# Designing a nanobody against a RelE/ParE family toxin

The target is a type II toxin-antitoxin system RelE/ParE family toxin from a Caldilineaceae bacterium.

Target sequence: MFRLAWSKEVLNYLKDNQGLINQLELAFADLRQSSSGLPPYGIVDEGIGADHYIWRIHGHAILIRKGVDHGHPKLWSEAIKPIAPDFFE

Starting nanobody, numbered sequentially along the chain: EVKLVESGGGLVQPGGSLRLSCAASGSGSNFDDMGWYRQTPGKQRDLVADITSKGHTGYGDSVKGRFTISRDNTKNTVYLQMNSLKPEDTAVYYCYGARRGSRDYWGQGTQVTVSS

Folding the sequences together gives this model.
């Protein structure tokens, strides 16, 4: 089981956007219980480096770092943004 | 080529119901996530509802409790049951599909109008 930490940015976003907070909290709980440290659902994009990925879930892009903290598996939820799709072209 | 085709839009009175459907076809149309956004002129698309291939759902605040999303993975089809419709639900509704390692795909949109 991974321990999960949230940045100030992510915590502030969730506070300010309570409409999806329950669905996102459930998604984070399921991520914590993942044996691989990858989400069991949603879209995982390769991201910035070997220890990061982008998780797309419920219209949001979440930057996750995977690693070890004091010998324990840990995930950091470092940033979150709504996905604002461009107009069709 | 992947295609997403919406149907079920139209004109309805306040308090009424509509059911939208979106059928995906073509090579690569086995999406991990499917859902609906809506757009009014001059505004960004807002998430209405989405659903993962495992059935996990998300709803926008303004539709939660009134709309229900579902999918039939054997038909590559997503549905949106819209109940207790209000004038503020008037918008173009866009179906989308997303898959790991692929770009997102969008339908052409279907108009929903809620008016007396």
């Amino acid at each position: 089981m991974f321990r999960l930490a949230w940045s100030k940015e992510v915590l502030n976003y969730l506070k300010d956007n309570q409409g999806l907070i329950n669905q996102l909290e459930l998604a984070f709980a399921d991520l914590r219980q993942s044996s691989s440290g990858l989400p069991p659902y949603g879209i995982v994009d390769e991201g910035i480096g070997a220890d990061h990925y982008i998780w797309r879930i419920h219209g949001h892009a979440i930057l996750i770092r995977k690693g070890v903290d004091h010998g324990h598996p840990k995930l950091w939820s470092e940033a979150i943004k709504p996905i604002a799709p461009d107009f069709f072209e | 080529e992947v295609k997403l085709v919406e149907s079920g839009g139209g004109l309805v009175q306040p308090g009424g119901s509509l059911r939208l459907s979106c059928a995906a076809s073509g090579s690569g149309s086995n999406f991990d996530d499917m859902g609906w956004y809506r757009q009014t002129p001059g505004k960004q698309r807002d998430l209405v509802a989405d659903i993962t291939s495992k059935g996990h759902t998300g709803y926008g605040d303004s539709v939660k409790g009134r709309f229900t999303i579902s999918r039939d993975n054997t038909k590559n089809t997503v549905y949106l049951q819209m109940n207790s419709l209000k004038p503020e639900d008037t918008a173009v509704y866009y179906c989308y599909g997303a898959r790991r390692g692929s770009r997102d795909y969008w339908g052409q949109g279907t108009q929903v109008t809620v008016s007396s």

All structures and binding outcomes here come from computation, not from experiment.

## 1. Positions 33 and 57

The first variant changes D to F at position 33 in CDR1 and T to P at position 57 in CDR2. It ranks higher than the start and becomes the working design.

The binder's D33 lay against target I43, whereas F33 rests on target G42 and I57. An aromatic ring plausibly suits this nonpolar patch better than a carboxylate. Binder position 57 only grazes target Q23 and H58, before and after. The pose also shifts: binder D32 moves from target I43 to Y41, and framework Y37 and Q44 reach target F88 and P85, respectively. Neither mutation is tested alone, so the credit is shared.

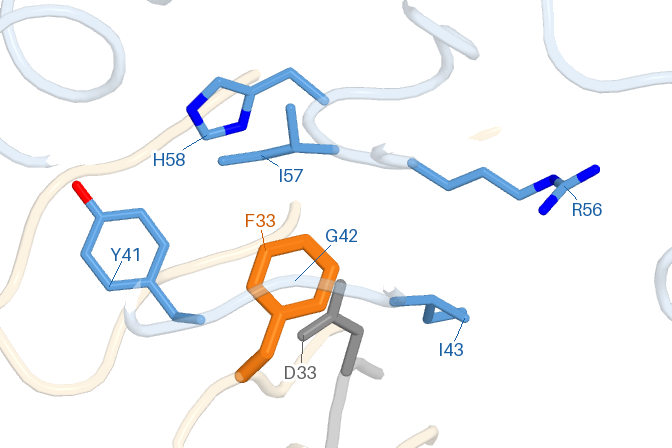
D to F at position 33 near target G42, I43 and I57, with the old side chain gray, the new one orange and target residues blue. Here and below, any dashes link polar atoms that lie close in one sampled model; the text goes by what most predictions agree on, which may be fewer bonds.

## 2. Position 32

With D to N at position 32 in CDR1, predicted binding is essentially unchanged, and the working design stays as it is.

The binder's N32 keeps the aspartate's contact with target Y41 and adds a hydrogen bond to the backbone of target P40. An amide can donate to a carbonyl, which a carboxylate cannot, but the extra bond brings no clear benefit.

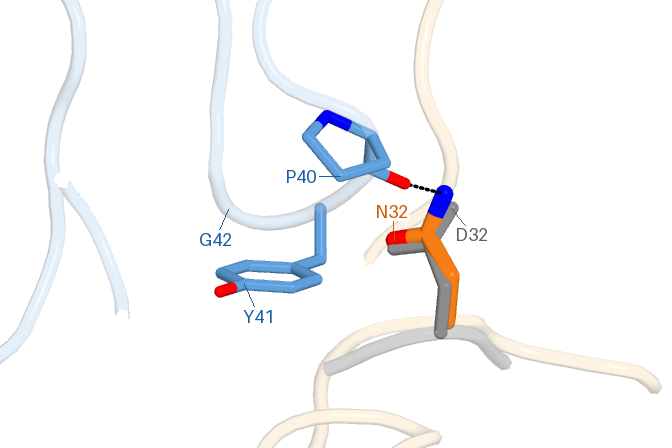
D to N at position 32 beside target P40, Y41 and G42.

## 3. Positions 32, 33 and 56

This variant combines D to N at position 32, F to L at position 33 and H to F at position 56. The result is a large predicted loss, and it is set aside.

Binder L33 leaves target G42 and I57 for I43, and residue 32 also moves to I43. In CDR2, F56 keeps the histidine's contact with target L26 and adds Y41, but binder K54 loses its salt bridge to target D30. New contacts elsewhere, including a salt bridge from binder D104 to target R56, do not compensate. Since N32 alone is neutral, suspicion falls on the other two mutations.

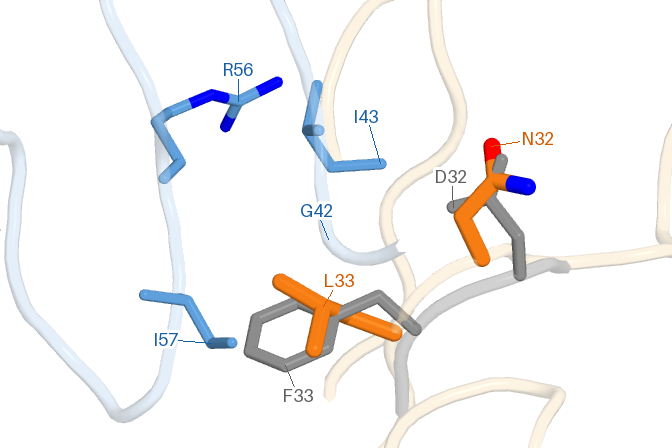
F to L at position 33 and D to N at position 32 near target G42, I43 and I57, with the old binder laid onto the new pose.

## 4. Positions 32, 58 and 102

Next come D to N at position 32, G to Y at position 58 in CDR2 and S to G at position 102 in CDR3. Predicted binding is improved, and all three enter the working design.

The binder's G58, having no side chain, only skimmed the surface. Y58 lies against target L20, Q23 and H58, though neighboring binder Y59 gives up its backbone hydrogen bond to Q23. Binder N32 again bonds to the target P40 backbone, and G102 brushes target I43, where serine made no lasting contact. Filling the space at position 58 is the likeliest source of the gain, but it is not isolated.

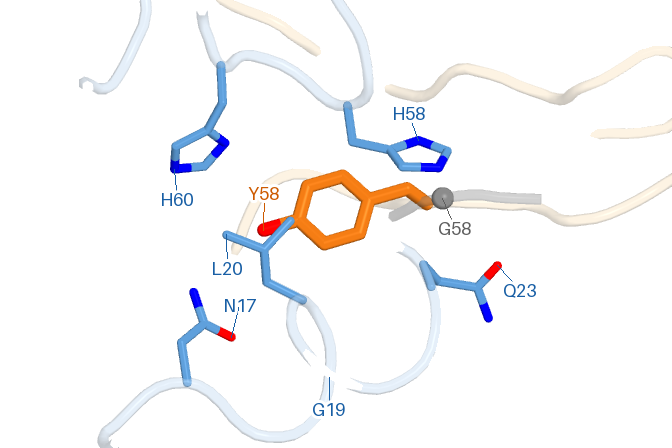
G to Y at position 58 near target L20, Q23 and H58.

## 5. Positions 33 and 96

Changing F to V at position 33 and Y to M at position 96 in CDR3 gives a variant that ranks far lower. Neither is kept.

The short V33 touches target Y41 and G42 but no longer reaches I57 or H58. Binder Y96 lay on target I43, while M96 finds no stable partner. Binder D104 also loses I43, and N32 loses its bond to target P40. Removing both rings probably leaves this nonpolar region poorly covered.

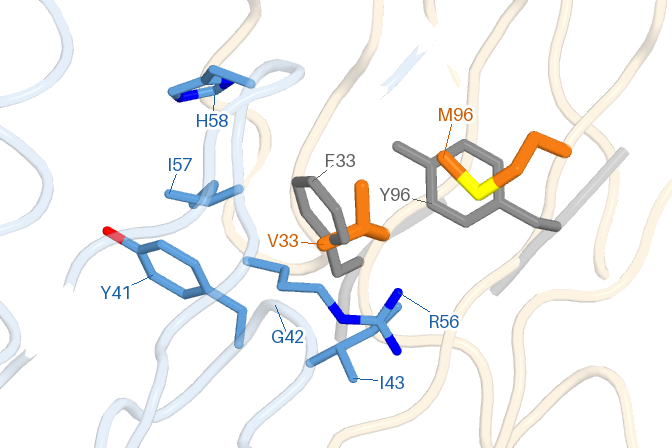
F to V at position 33 and Y to M at position 96 near target G42, I43 and I57.

## 6. Positions 33, 52 and 56

Here the mutations are F to S at position 33, T to F at position 52 and H to S at position 56. Predicted binding is sharply reduced, so the working design stands.

No reliable pose emerges, leaving only the old contacts to reason from. Small polar serines replace binder F33, which covered target G42, I57 and H58, and binder H56, which lay on target L26. A bulky F52 may also crowd target Y41, where threonine fitted.

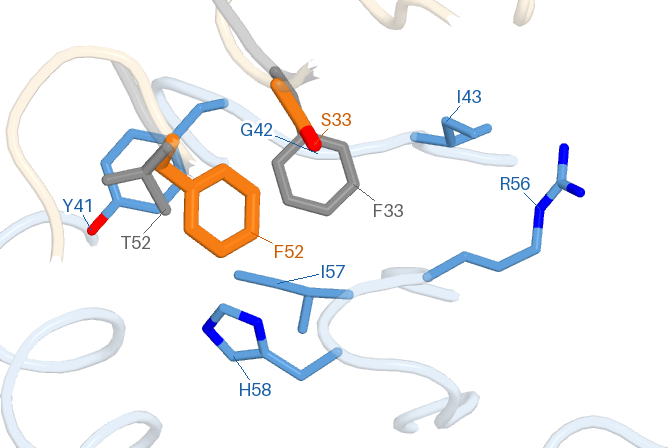
T to F at position 52 and F to S at position 33 near target Y41, G42 and I57, with the variant laid onto the earlier pose.

## 7. Positions 50 and 54

Two CDR2 mutations, D to Q at position 50 and K to H at position 54, bring a large predicted loss and are discarded.

The variant cannot be placed on the target with confidence. Binder D50 had hydrogen-bonded to both the side chain and backbone of target H58, and binder K54 had formed a salt bridge with target D30. Glutamine is longer than aspartate and uncharged, while histidine is shorter than lysine and mostly neutral, so both polar anchors may be disrupted.

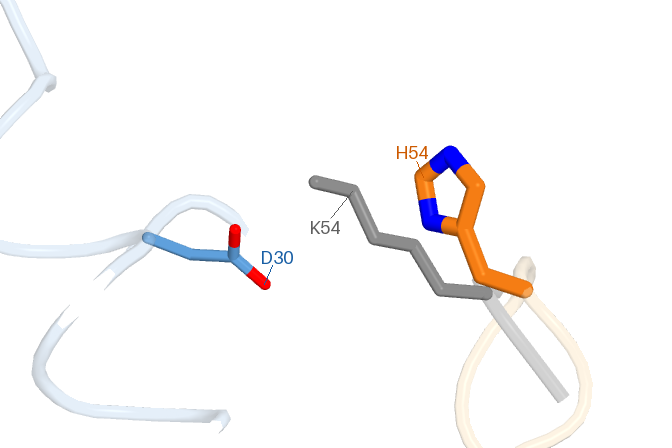
K to H at position 54 beside target D30, with the variant laid onto the earlier pose.

## 8. Positions 32 and 96

The variant with N to L at position 32 and Y to K at position 96 ranks far lower and is dropped.

Its binding mode is again uncertain. Leucine's side chain cannot reproduce binder N32's hydrogen bond to target P40, and lysine brings a charge to where binder Y96 met the hydrophobic target I43. Because gaining that hydrogen bond mattered little in variant 2, position 96 is a plausible cause.

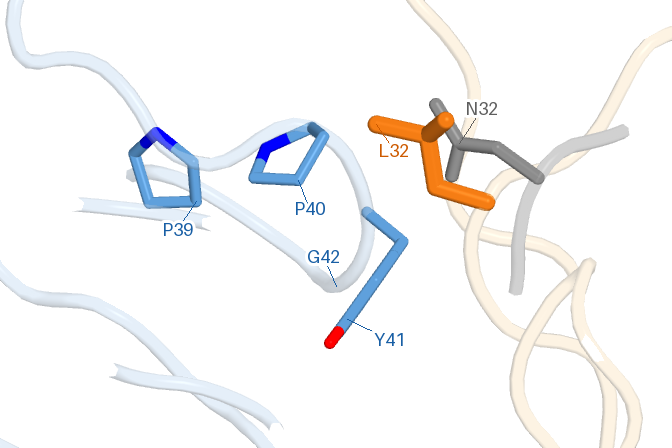
N to L at position 32 near target P40 and Y41, with the variant laid onto the earlier pose.

## 9. Position 104

A single CDR3 mutation, D to V at position 104, yields a predicted gain and joins the working design.

Binder D104 touched target I43 and formed a salt bridge with target R56. V104 keeps only the I43 contact, and binder N32 loses its bond to target P40. The inference is that a nonpolar neighbor for I43 is worth more than this salt bridge, perhaps because partly burying a carboxylate costs it favorable contact with water.

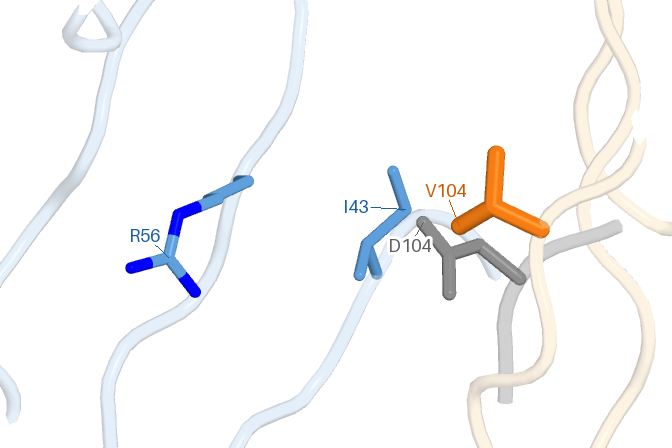
D to V at position 104 near target I43 and R56.

## 10. Positions 50 and 57

With D to N at position 50 and P to Y at position 57, predicted binding is greatly reduced. The working design is retained.

The prediction settles on no trustworthy pose. Asparagine is about the size of binder D50 but loses its charge and swaps an acceptor for a donor, which may spoil the bonding to target H58. Binder P57 only grazed target Q23, yet replacing a rigid proline could also alter the loop.

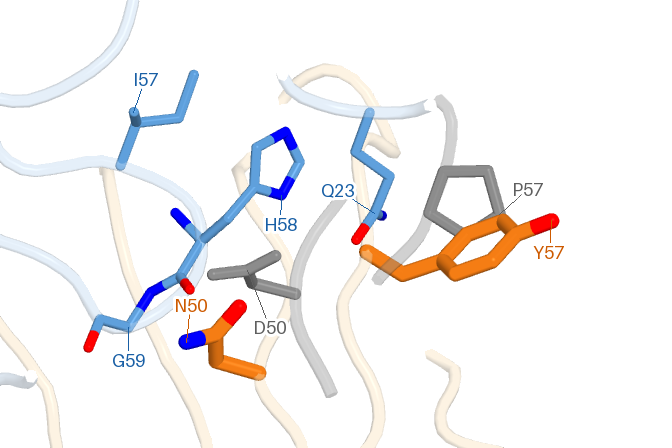
D to N at position 50 and P to Y at position 57 near target Q23, H58 and G59.

## 11. Position 53

After S to I at position 53 in CDR2, the variant ranks about the same and is not adopted.

Both serine and isoleucine make only glancing contact with target Y41. This binder position appears to lie at the rim, where extra hydrophobic bulk has little to cover.

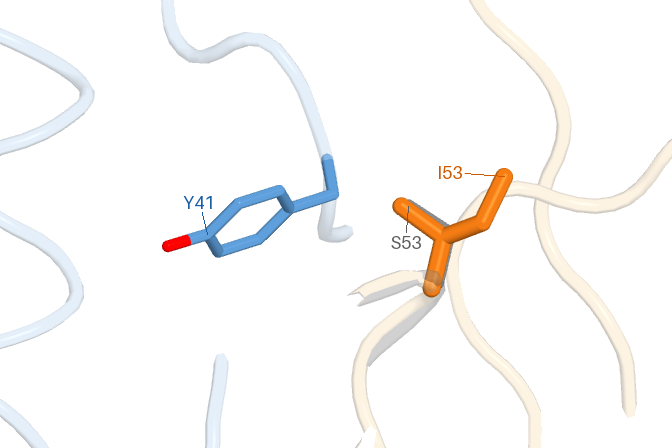
S to I at position 53 beside target Y41.

## 12. Positions 33 and 54

This variant carries F to L at position 33 and K to E at position 54. It ranks lower and is not carried forward.

Binder L33 keeps the contacts with target G42 and I57 this time. E54, however, loses the lysine's salt bridge to target D30 and lies against target Y41 instead. Charge repulsion from D30 is a reasonable explanation, although the smaller residue at 33 may contribute. Added contacts with target G19, I43 and V44 do not offset the loss.

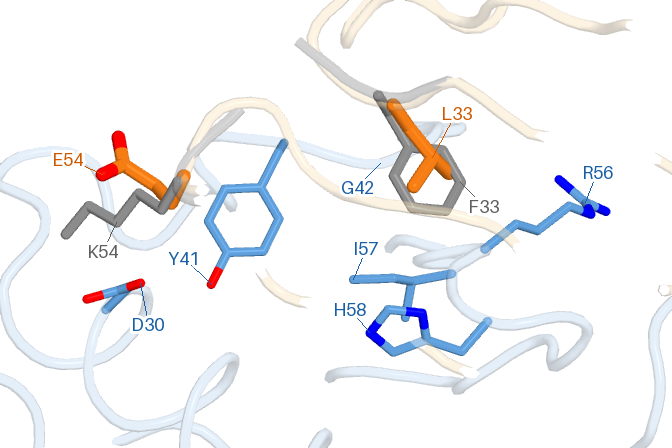
F to L at position 33 and K to E at position 54 near target D30, Y41, G42 and I57.

## 13. Positions 58 and 98

Pairing Y to W at position 58 with A to T at position 98 in CDR3 produces a predicted loss, so neither is kept.

Binder W58 retains target L20 and H58, adds G19 and hydrogen-bonds to the H58 backbone. T98 sits against target I43, which alanine only brushed. Binder N32 trades a backbone bond to target G42 for one to P40. The interface looks richer, so the contacts do not explain the lower rank.

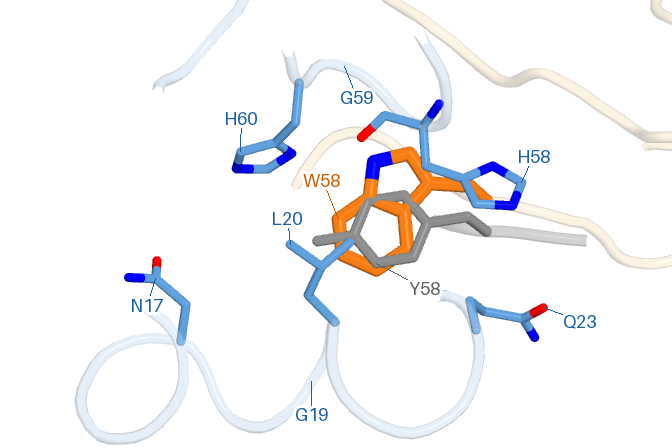
Y to W at position 58 near target G19, L20 and H58.

## 14. Positions 50 and 53

The mutations D to W at position 50 and S to V at position 53 cause a steep predicted loss and are rejected.

No dependable complex is predicted. Binder position 53, at the edge of target Y41, has already tolerated the similar isoleucine. That points to W50, whose large ring probably cannot fit against target H58 or reproduce the aspartate's hydrogen bonds.

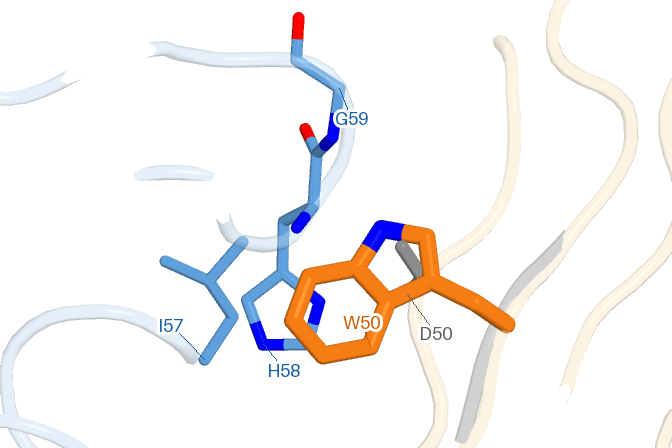
D to W at position 50 near target I57, H58 and G59, with the variant laid onto the earlier pose.

## 15. Positions 98 and 100

In CDR3, A to P at position 98 accompanies R to K at position 100. Predicted binding is improved, and this variant becomes the working design.

Direct contacts hardly change: binder residue 98 still skims target G42 and I43, and residue 100 still has no steady partner. Elsewhere, binder G102 gains a backbone-to-backbone hydrogen bond with target V44, Y96 settles on target I43, and N32 regains target P40. Proline may hold the loop in a favorable shape, though the two mutations are not separated.

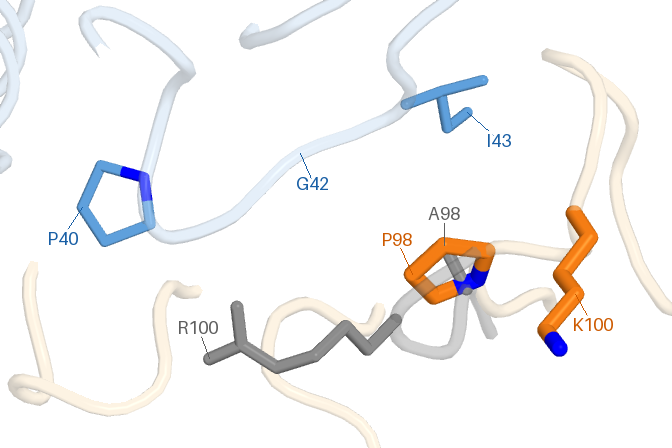
A to P at position 98 and R to K at position 100 near target P40, G42 and I43.

## 16. Positions 50 and 104

With D to S at position 50 and V to M at position 104, the variant ranks far lower, and the working design is unchanged.

Binder S50 still hydrogen-bonds to target H58 but loses the backbone bond and the close packing. M104 keeps target I43 and shifts from F87 to F88, forming a backbone hydrogen bond there. Binder Y96 loses target I43, and N32 loses target P40. The weakened hold on H58 fits the other results at position 50, although methionine may also unsettle CDR3.

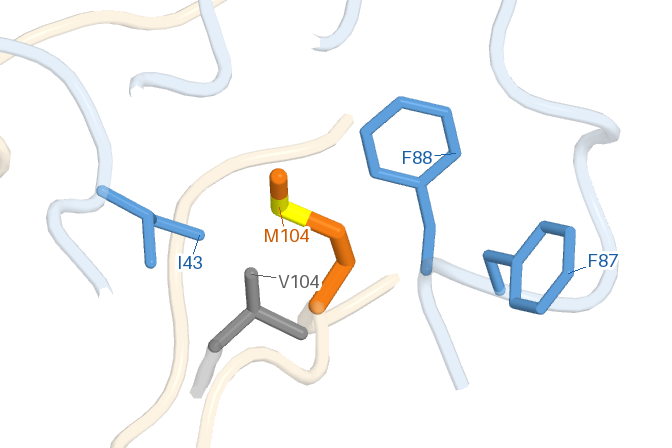
V to M at position 104 near target I43, F87 and F88.

## The best design

Variant 15 is the best overall. It ranks far higher than the start and has a confidently predicted interface. It carries N32, F33, P57, Y58, P98, K100, G102 and V104.

Final sequence: EVKLVESGGGLVQPGGSLRLSCAASGSGSNFNFMGWYRQTPGKQRDLVADITSKGHPYYGDSVKGRFTISRDNTKNTVYLQMNSLKPEDTAVYYCYGPRKGGRVYWGQGTQVTVSS

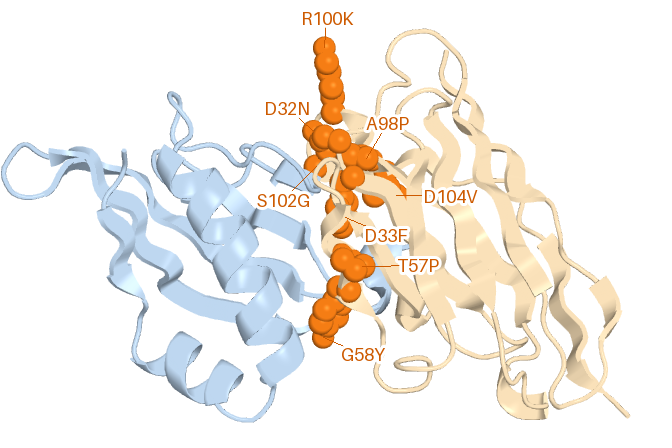
The final complex, with the target pale blue, the binder pale orange and side chains that differ from the start as orange spheres.

## What this target wants

The predictions favor two polar anchors in CDR2: binder D50 against target H58, and binder K54 against target D30. Every variant replacing either ranks lower, though each also carries another mutation.

Around these anchors, they favor well-fitted nonpolar surface. That means an aromatic F33 over target Y41, G42 and I57, Y58 against target L20, Q23 and H58, and Y96 and a compact V104 on target I43. Binder H56 covers target L26, while framework Y37, Q44 and W106 meet target P85 and F88. P98 and G102 accompany a CDR3 backbone that bonds to target V44. Binder position 53 tolerates isoleucine, and position 32 accepts either aspartate or asparagine.

The predictions argue against replacing D50, shrinking F33, reversing the charge at 54, or putting charge at 96 or 104 beside target I43. They also caution against judging by added contacts alone, since the variant with W58 and T98 gains contacts yet ranks lower.